The binder in this study covered a mostly helical face of an RxLR effector protein from Phytophthora parasitica, a surface of leucines and aromatic rings interspersed with asparagines. The binder was a nanobody, numbered here sequentially along its chain rather than by an antibody scheme. All structures and binding outcomes were computed, and none was tested by experiment.

Target sequence: MFSSSVSKAASKKYLRNSDIYDKMLPDNSKYLETLAVWKTQEYSIGKVERAMKKLDRDSDEITYITNGYKAFLESGNVRLK

Starting nanobody: QVQLVESGGGVVQPGRSLRLSCAASGSTFIILNMGWYRQAPGKQRELVASIRPFGGYTNYADSVKGRFTISRDNSKNTMYLQMNSLKPEDTAVYYCYAVTLQDLIRYGSDDYAYWGQGTQVTVSS

Modelled complex:
């Protein structure tokens, strides 16, 4: 059992890595796979947005990813092939 | 549903330029990528260029690299294909396509796209 403070620090470290976004942005399969991971980890859209802003990512990239994650969460579909 | 409308085709001499446009409209969808295919008479449809909705992620067929440039205005959901140094071999019907996030999620694949009706490009002297 992990404390919430440890879980919060791990999610910040994970999400504050530009490599995640560099890999998902050009690749539809990686984009979808990453959104599914975020849903499983129960990351909020706001947490992702704040992490991307901290990394100084372009606003178009942030909008593309946060709108996509919102649509993914609203779909309820997690089956990926 | 997403609807795609192409424009900008025409007849030009070799070495000249054309700019194609593809405007996407419809219900609220998130477009993941858009692009152009072309089909010449008696030939299979081939990919020309594709673009993601953000900064600089593009792909080109080898036959058009250095001559064609794809671009996108996300605020207008419109994509463009600048076609320079046109050759008779570029003569074809050009079709735009779009892949949505909703269909990627639904089908688990980006093999499903919306297509425009096509615009004719003819390069002849």
């Amino acid at each position: 059992m992990f404390s919430s403070s440890v879980s919060k620090a791990a999610s910040k470290k994970y999400l504050r890595n530009s490599d995640i976004y560099d890999k998902m942005l050009p690749d539809n399969s990686k984009y979808l796979e990453t959104l599914a991971v975020w849903k499983t980890q129960e990351y909020s859209i706001g947490k992702v947005e704040r992490a991307m802003k901290k990394l100084d990512r372009d606003s178009d990239e942030i909008t593309y990813i946060t709108n996509g994650y919102k649509a993914f969460l609203e779909s309820g579909n997690v089956r990926l092939k | 549903q997403v609807q795609l409308v192409e424009s900008g085709g025409g007849v030009v001499q070799p070495g000249r330029s054309l700019r194609l446009s593809c405007a996407a409209s419809g219900s609220t969808f998130i477009i993941l990528n858009m692009g152009w295919y072309r089909q010449a008479p008696g030939k299979q449809r081939e990919l020309v260029a594709s673009i993601r909705p953000f900064g600089g992620y593009t792909n080109y067929a080898d036959s058009v690299k250095g001559r064609f440039t794809i671009s996108r205005d996300n605020s207008k959901n419109t994509m463009y294909l600048q076609m320079n140094s046109l050759k008779p071999e570029d003569t074809a019907v050009y079709y735009c396509y779009a892949v949505t996030l909703q269909d990627l999620i639904r089908y688990g694949s980006d093999d499903y796209a919306y297509w425009g009706q096509g615009t004719q490009v003819t390069v002849s002297s």

At the start, CDR1 lay against target N28, Y31, Y64, N67 and G68. CDR2 covered target L25, P26 and Y64, while CDR3 reached across to target L32 and F72. Each trial altered the best design so far, called the incumbent, and was compared with it. Every change below is in the binder.

Trial 1 made I105G, with which the binder was predicted to bind less avidly. I105, in CDR3, had packed against target L32 and F72, and the variant could not be placed reliably on the target. Glycine has no side chain to cover these hydrophobic residues, which probably explains the loss.

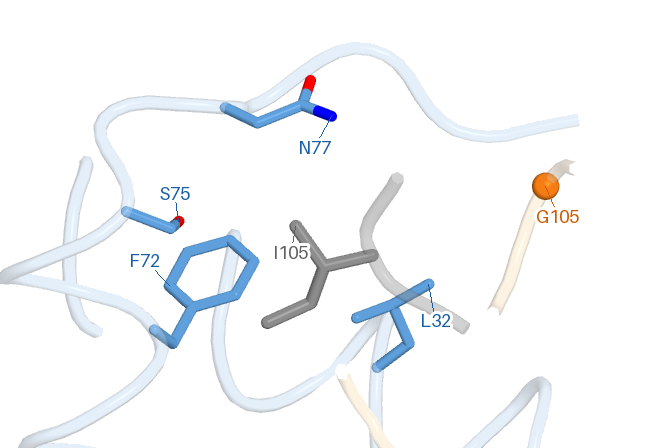
I105G laid onto the earlier pose near target L32 and F72, with the old side chain gray, the new residue orange and target residues blue. Each close-up shows one of several predicted models, with close polar atoms joined by dashes; a bond that most other predictions lack is treated as absent in the text.

Trial 2 combined T28S and R52Y, and predicted affinity stayed put. Binder position 28, in CDR1, made no consistent contact with either side chain. In CDR2, R52 had packed on target L25 and P26 and hydrogen-bonded to N28, Y64 and the L25 backbone. Tyrosine only packed on P26 and bonded to its backbone, so the arginine's network seemed dispensable.

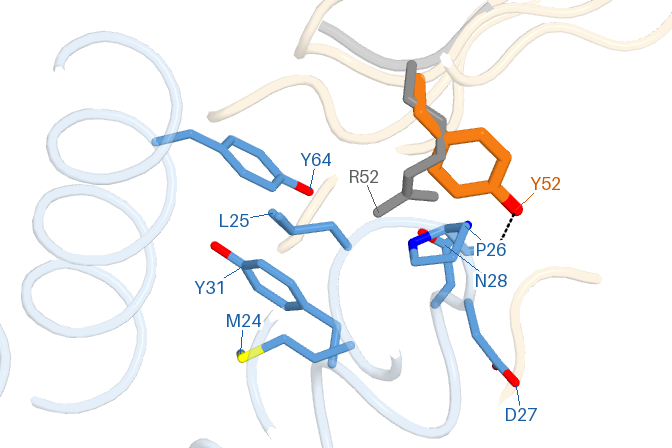
R52Y beside target L25, P26, N28 and Y64.

Trial 3 checked I30M in silico, and it looked like a wash. This CDR1 side chain went from touching target N67 and G68 to touching Y64 and N67, while binder L32 lost contact with target Y31. One hydrophobic residue apparently served as well as the other.

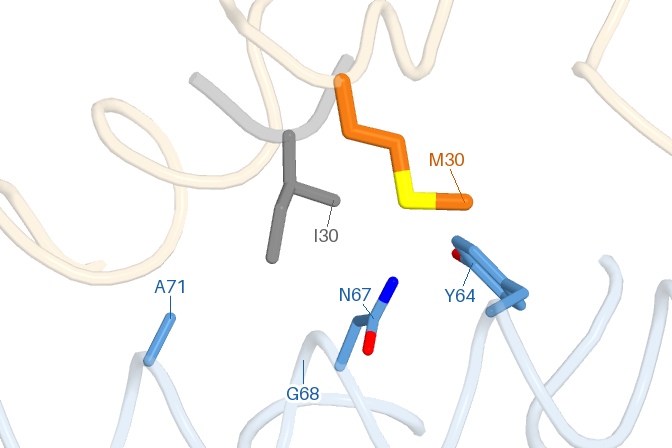
I30M beside target Y64, N67, G68 and A71.

Trial 4 introduced I105E, and the model suggested far less avid binding. The isoleucine's packing on target L32 and F72 gave way to an uncertain pose. Burying a carboxylate against nonpolar side chains strips away its water without compensation, a likely cost here.

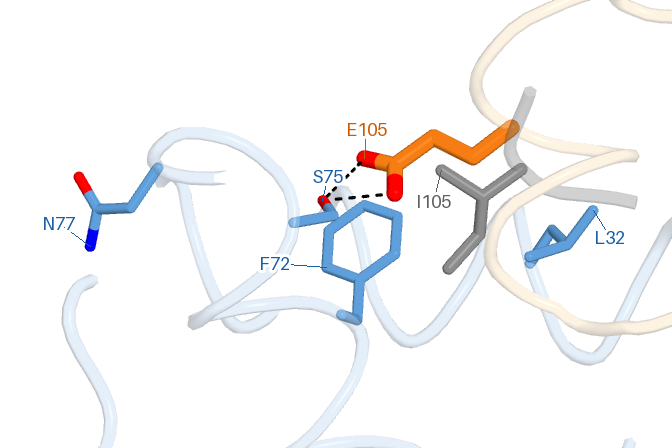
I105E near target L32 and F72.

In trial 5, with T28S alone, affinity was expected to hold steady. Neither threonine nor serine held on to the target, so dropping a methyl group presumably mattered little. Binder L32 again lost its contact with target Y31, at no evident cost.

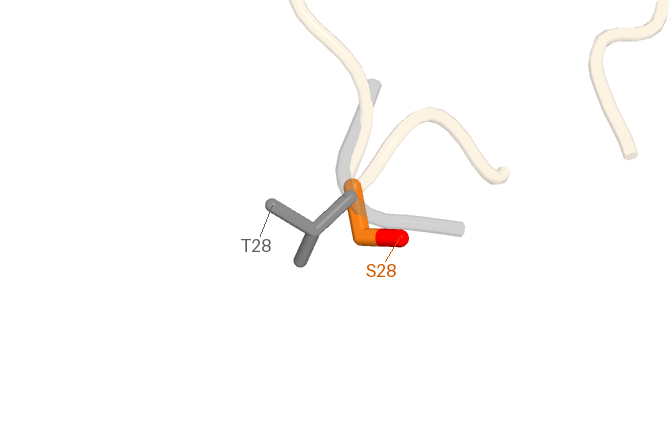
T28S, with the old binder laid onto the new pose and no target residue near enough to draw.

Trial 6 took R52Y alone, and the computed result was about even. Tyrosine packed on target P26 but made none of the arginine's hydrogen bonds. Elsewhere, binder I105 picked up target A71 and binder L32 let go of Y31. Those bonds again appeared to add little net benefit.

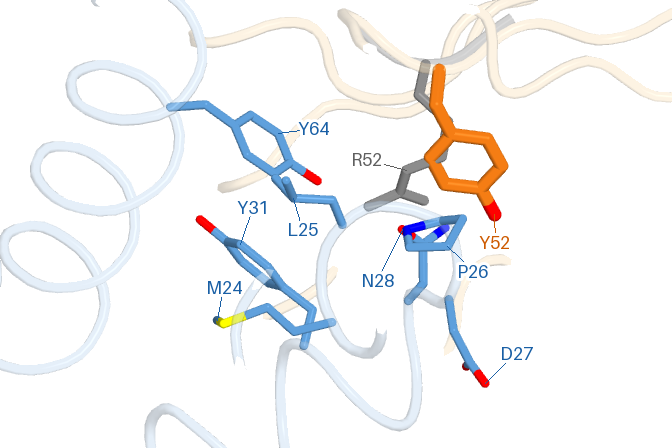
R52Y among target L25, P26, N28 and Y64.

Trial 7 paired R52A with L104V and was predicted to loosen binding. R52 had covered target L25 and P26, and L104, in CDR3, had packed on target N28 and L32. With both shortened, no dependable pose emerged. Lost packing was a plausible cause, but either change could have been responsible.

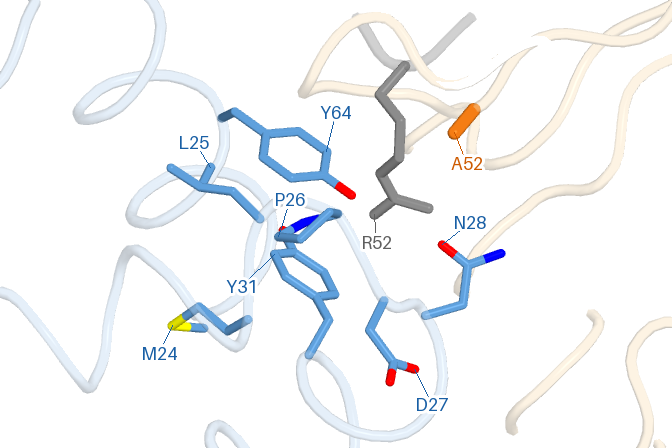
R52A near target L25, P26, N28 and Y64.

Trial 8 brought together I30M and I105Q, and predicted affinity decreased. The model could not settle on a placement, so the new contacts were unknown. Since I30M alone had been neutral, suspicion fell on the glutamine, whose polar amide replaced a hydrocarbon against target L32 and F72.

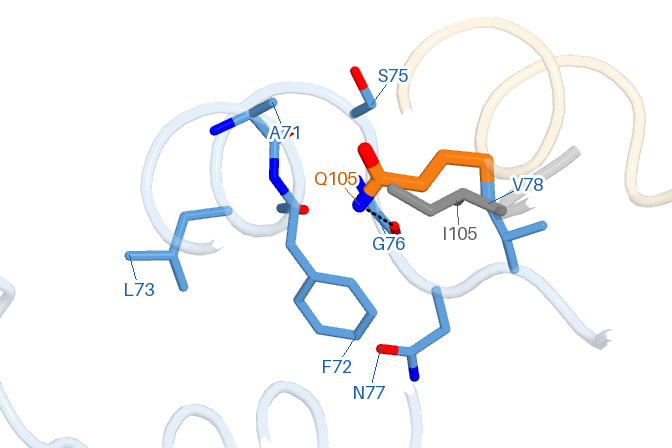
I105Q near target A71, F72 and N77.

Trial 9 examined P53T, which looked like a draw in silico. The CDR2 proline had rested on target Y64, whereas threonine made no lasting contact. That particular touch appeared to contribute little.

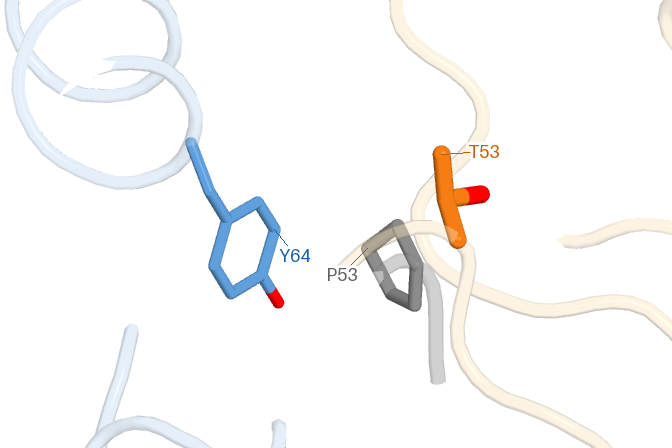
P53T beside target Y64.

Trial 10 made I105Y, and the binder was expected to hold the target less well. The pose became unreliable, although tyrosine has plenty of nonpolar surface. Its broad ring or its hydroxyl may have fitted poorly where isoleucine had met target L32 and F72.

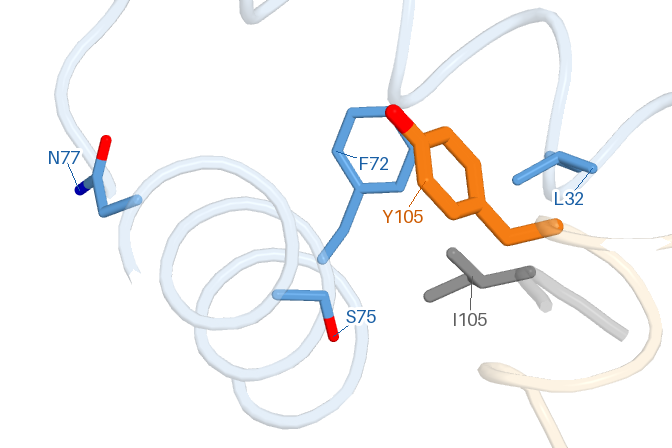
I105Y near target L32 and F72.

In trial 11, with L101V and L104F, modelled affinity fell. These CDR3 leucines had packed on target Y31 and G68, and on N28 and L32, respectively. The variant had no well-defined pose. Both replacements were hydrophobic, suggesting that shape mattered at one or both positions.

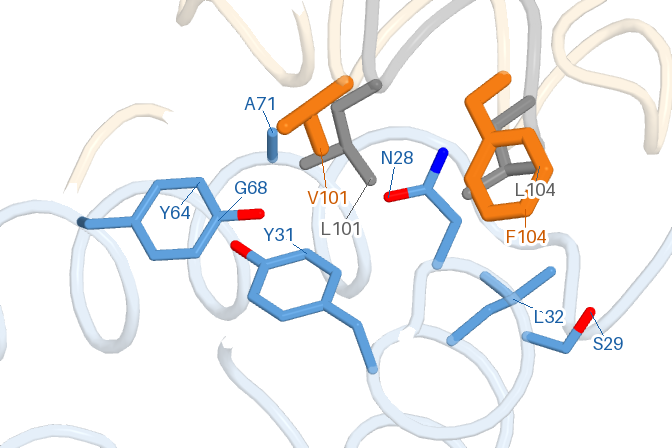
L101V and L104F near target N28, Y31, L32, Y64 and G68.

Trial 12 tested I105K, a computed downgrade. Once more, no credible pose replaced the packing on target L32 and F72. Removing the side chain, making it polar, giving it either charge and making it aromatic had all fared worse, pointing to a need for a compact aliphatic group. The starting design was still the incumbent.

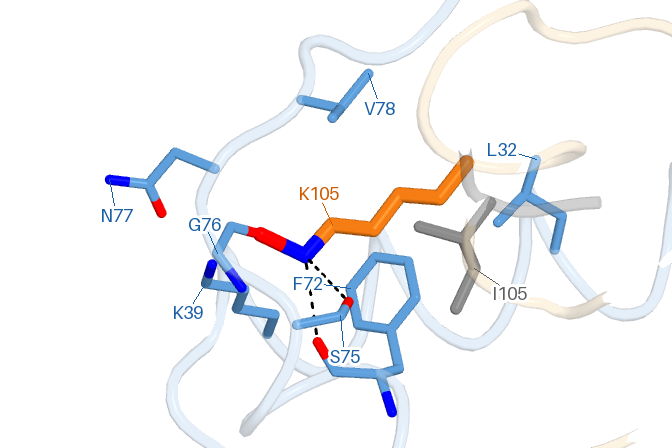
I105K near target L32, K39 and F72.

Trial 13 introduced L32S, with which the binder was predicted to bind far more avidly. The CDR1 leucine had packed on target N28, Y31 and Y64. Serine hydrogen-bonded to N28 and Y64, still touching the latter, and the pose shifted. Binder F54 gained target E61, and L101 gained Y64 and N67, while binder N33 and R52 lost their bonds to N28. The smaller residue may have let the surrounding loops seat better. This variant became the incumbent.

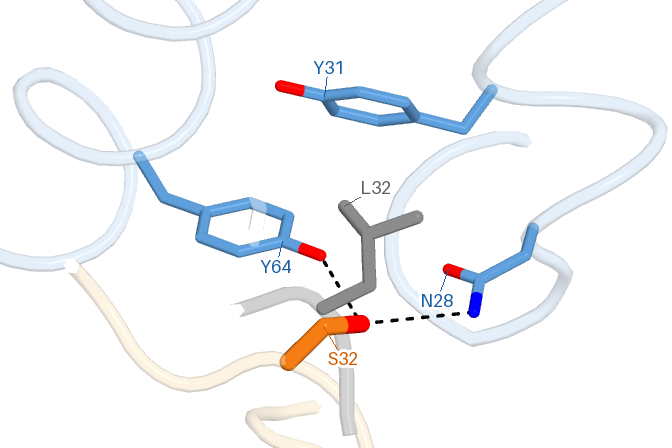
L32S among target N28, Y31 and Y64.

In trial 14, with R52K, predicted affinity increased. In this incumbent, arginine had packed on target P26 and bonded to its backbone, and lysine kept only the packing. The contacts did not explain the gain. K52 was carried forward alongside S32.

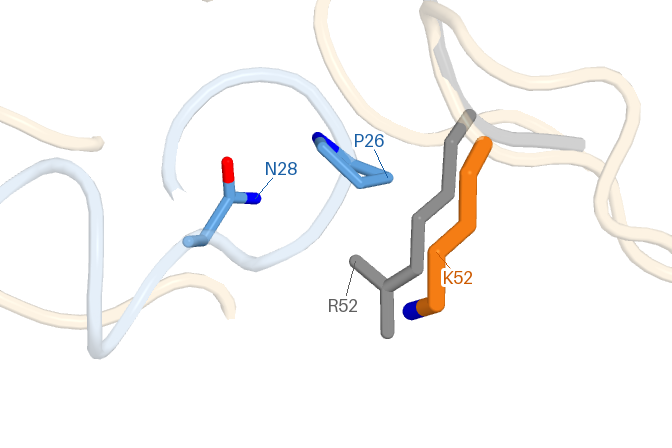
R52K beside target P26 and N28.

Trial 15 checked S32A, and the calculation showed little difference. Alanine gave up the hydrogen bonds to target N28 and Y64 and only grazed Y64. Binder K52 gained a bond to N28, while F54 lost target D60 and E61. Small size therefore probably mattered more at position 32 than the hydroxyl did. The incumbent kept its serine.

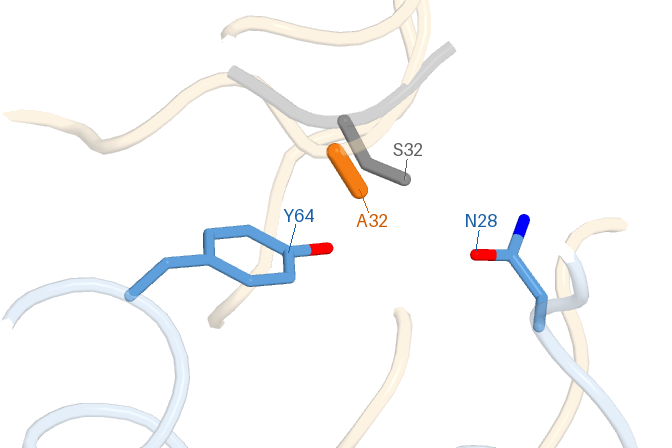
S32A beside target N28 and Y64.

Trial 16 combined F54Y and D110L, and binding was predicted to be far weaker. In CDR2, tyrosine kept the phenylalanine's contacts with target D60, E61 and Y64 but lost L25. In CDR3, leucine merely brushed target N28, to which D110 had hydrogen-bonded, and binder L104 lost target L32. Removing a polar partner from N28 could have been costly, but neither change was tried alone.

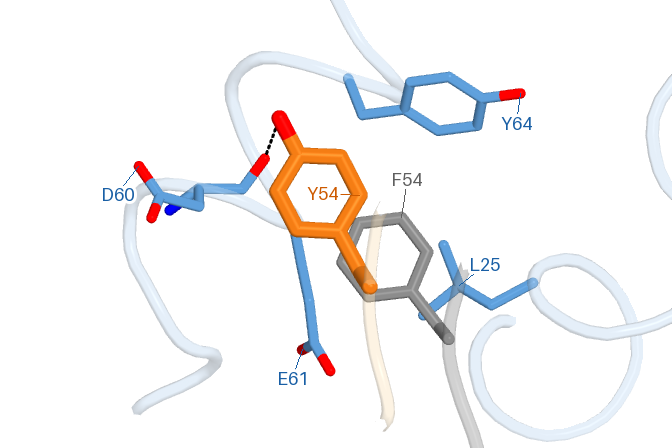
F54Y among target L25, D60, E61 and Y64.

In trial 17, with F54I and G108L, computed affinity rose. Isoleucine also kept target D60, E61 and Y64 and lost L25, but binder K52 and Y57 now packed on L25. K52 also bonded to N28, while P53 left Y64. In CDR3, G108 had scarcely reached target L32, whereas leucine packed on L32, F72 and N77. Fuller cover of that hydrophobic patch was a reasonable explanation, though the credit could not be divided. Both changes entered the incumbent.

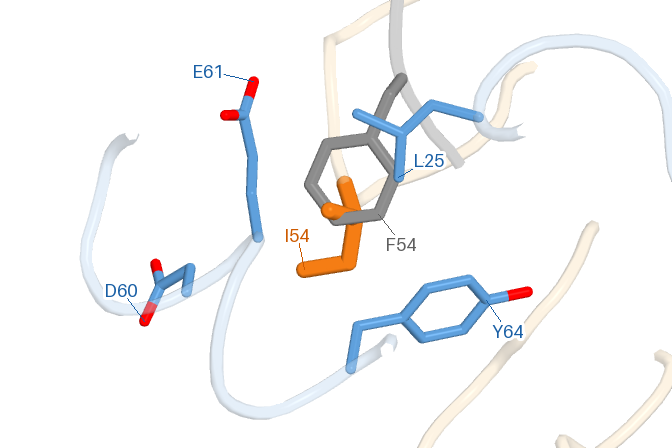
F54I among target L25, D60, E61 and Y64.

Trial 18 tested L101R, which looked like a severe downgrade in silico. L101 had nestled among target Y31, Y64, N67 and G68, and with arginine the model found no convincing placement. A long, charged side chain was probably hard to accommodate among these uncharged residues.

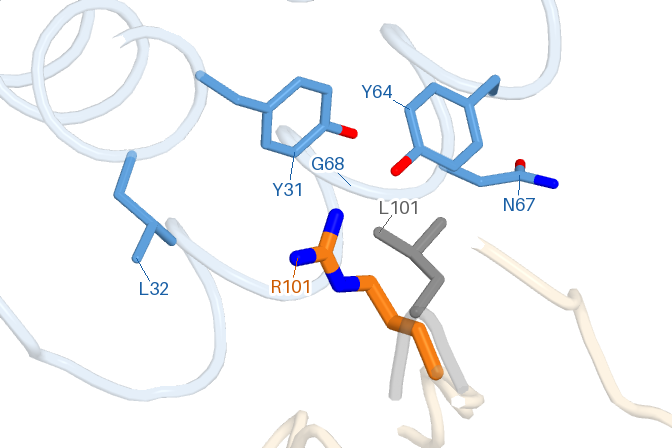
L101R laid onto the earlier pose near target Y31, Y64, N67 and G68.

The best design overall came from trial 17 and carried L32S, R52K, F54I and G108L. Its modelled interface was confident, and it was predicted to bind far better than the start.

Final nanobody: QVQLVESGGGVVQPGRSLRLSCAASGSTFIISNMGWYRQAPGKQRELVASIKPIGGYTNYADSVKGRFTISRDNSKNTMYLQMNSLKPEDTAVYYCYAVTLQDLIRYLSDDYAYWGQGTQVTVSS

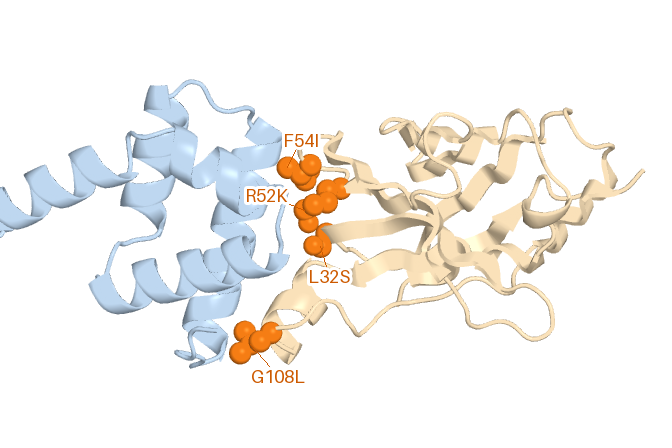
The final complex, with the target pale blue, the binder pale orange and side chains that differ from the start as orange spheres.

For this target, the predictions favored an aliphatic core in CDR3: L101 against target Y31, Y64, N67 and G68, L104 against N28, Y31 and L32, and I105 against G68, A71 and F72, with L108 extending the cover over L32, F72 and N77. They favored a small residue, serine or alanine, at binder position 32, facing target N28 and Y64. In CDR2 they preferred lysine to arginine at 52, which joined Y57 over target L25 and P26, and they accepted isoleucine at 54. D110 seemed worth keeping as a partner for target N28, although that evidence came from a paired change. Binder positions 28, 30 and 53 tolerated the substitutions tried. The predictions argued against arginine at 101, against glycine or polar, charged or aromatic residues at 105, and, less certainly, against reshaping the leucines at 101 and 104.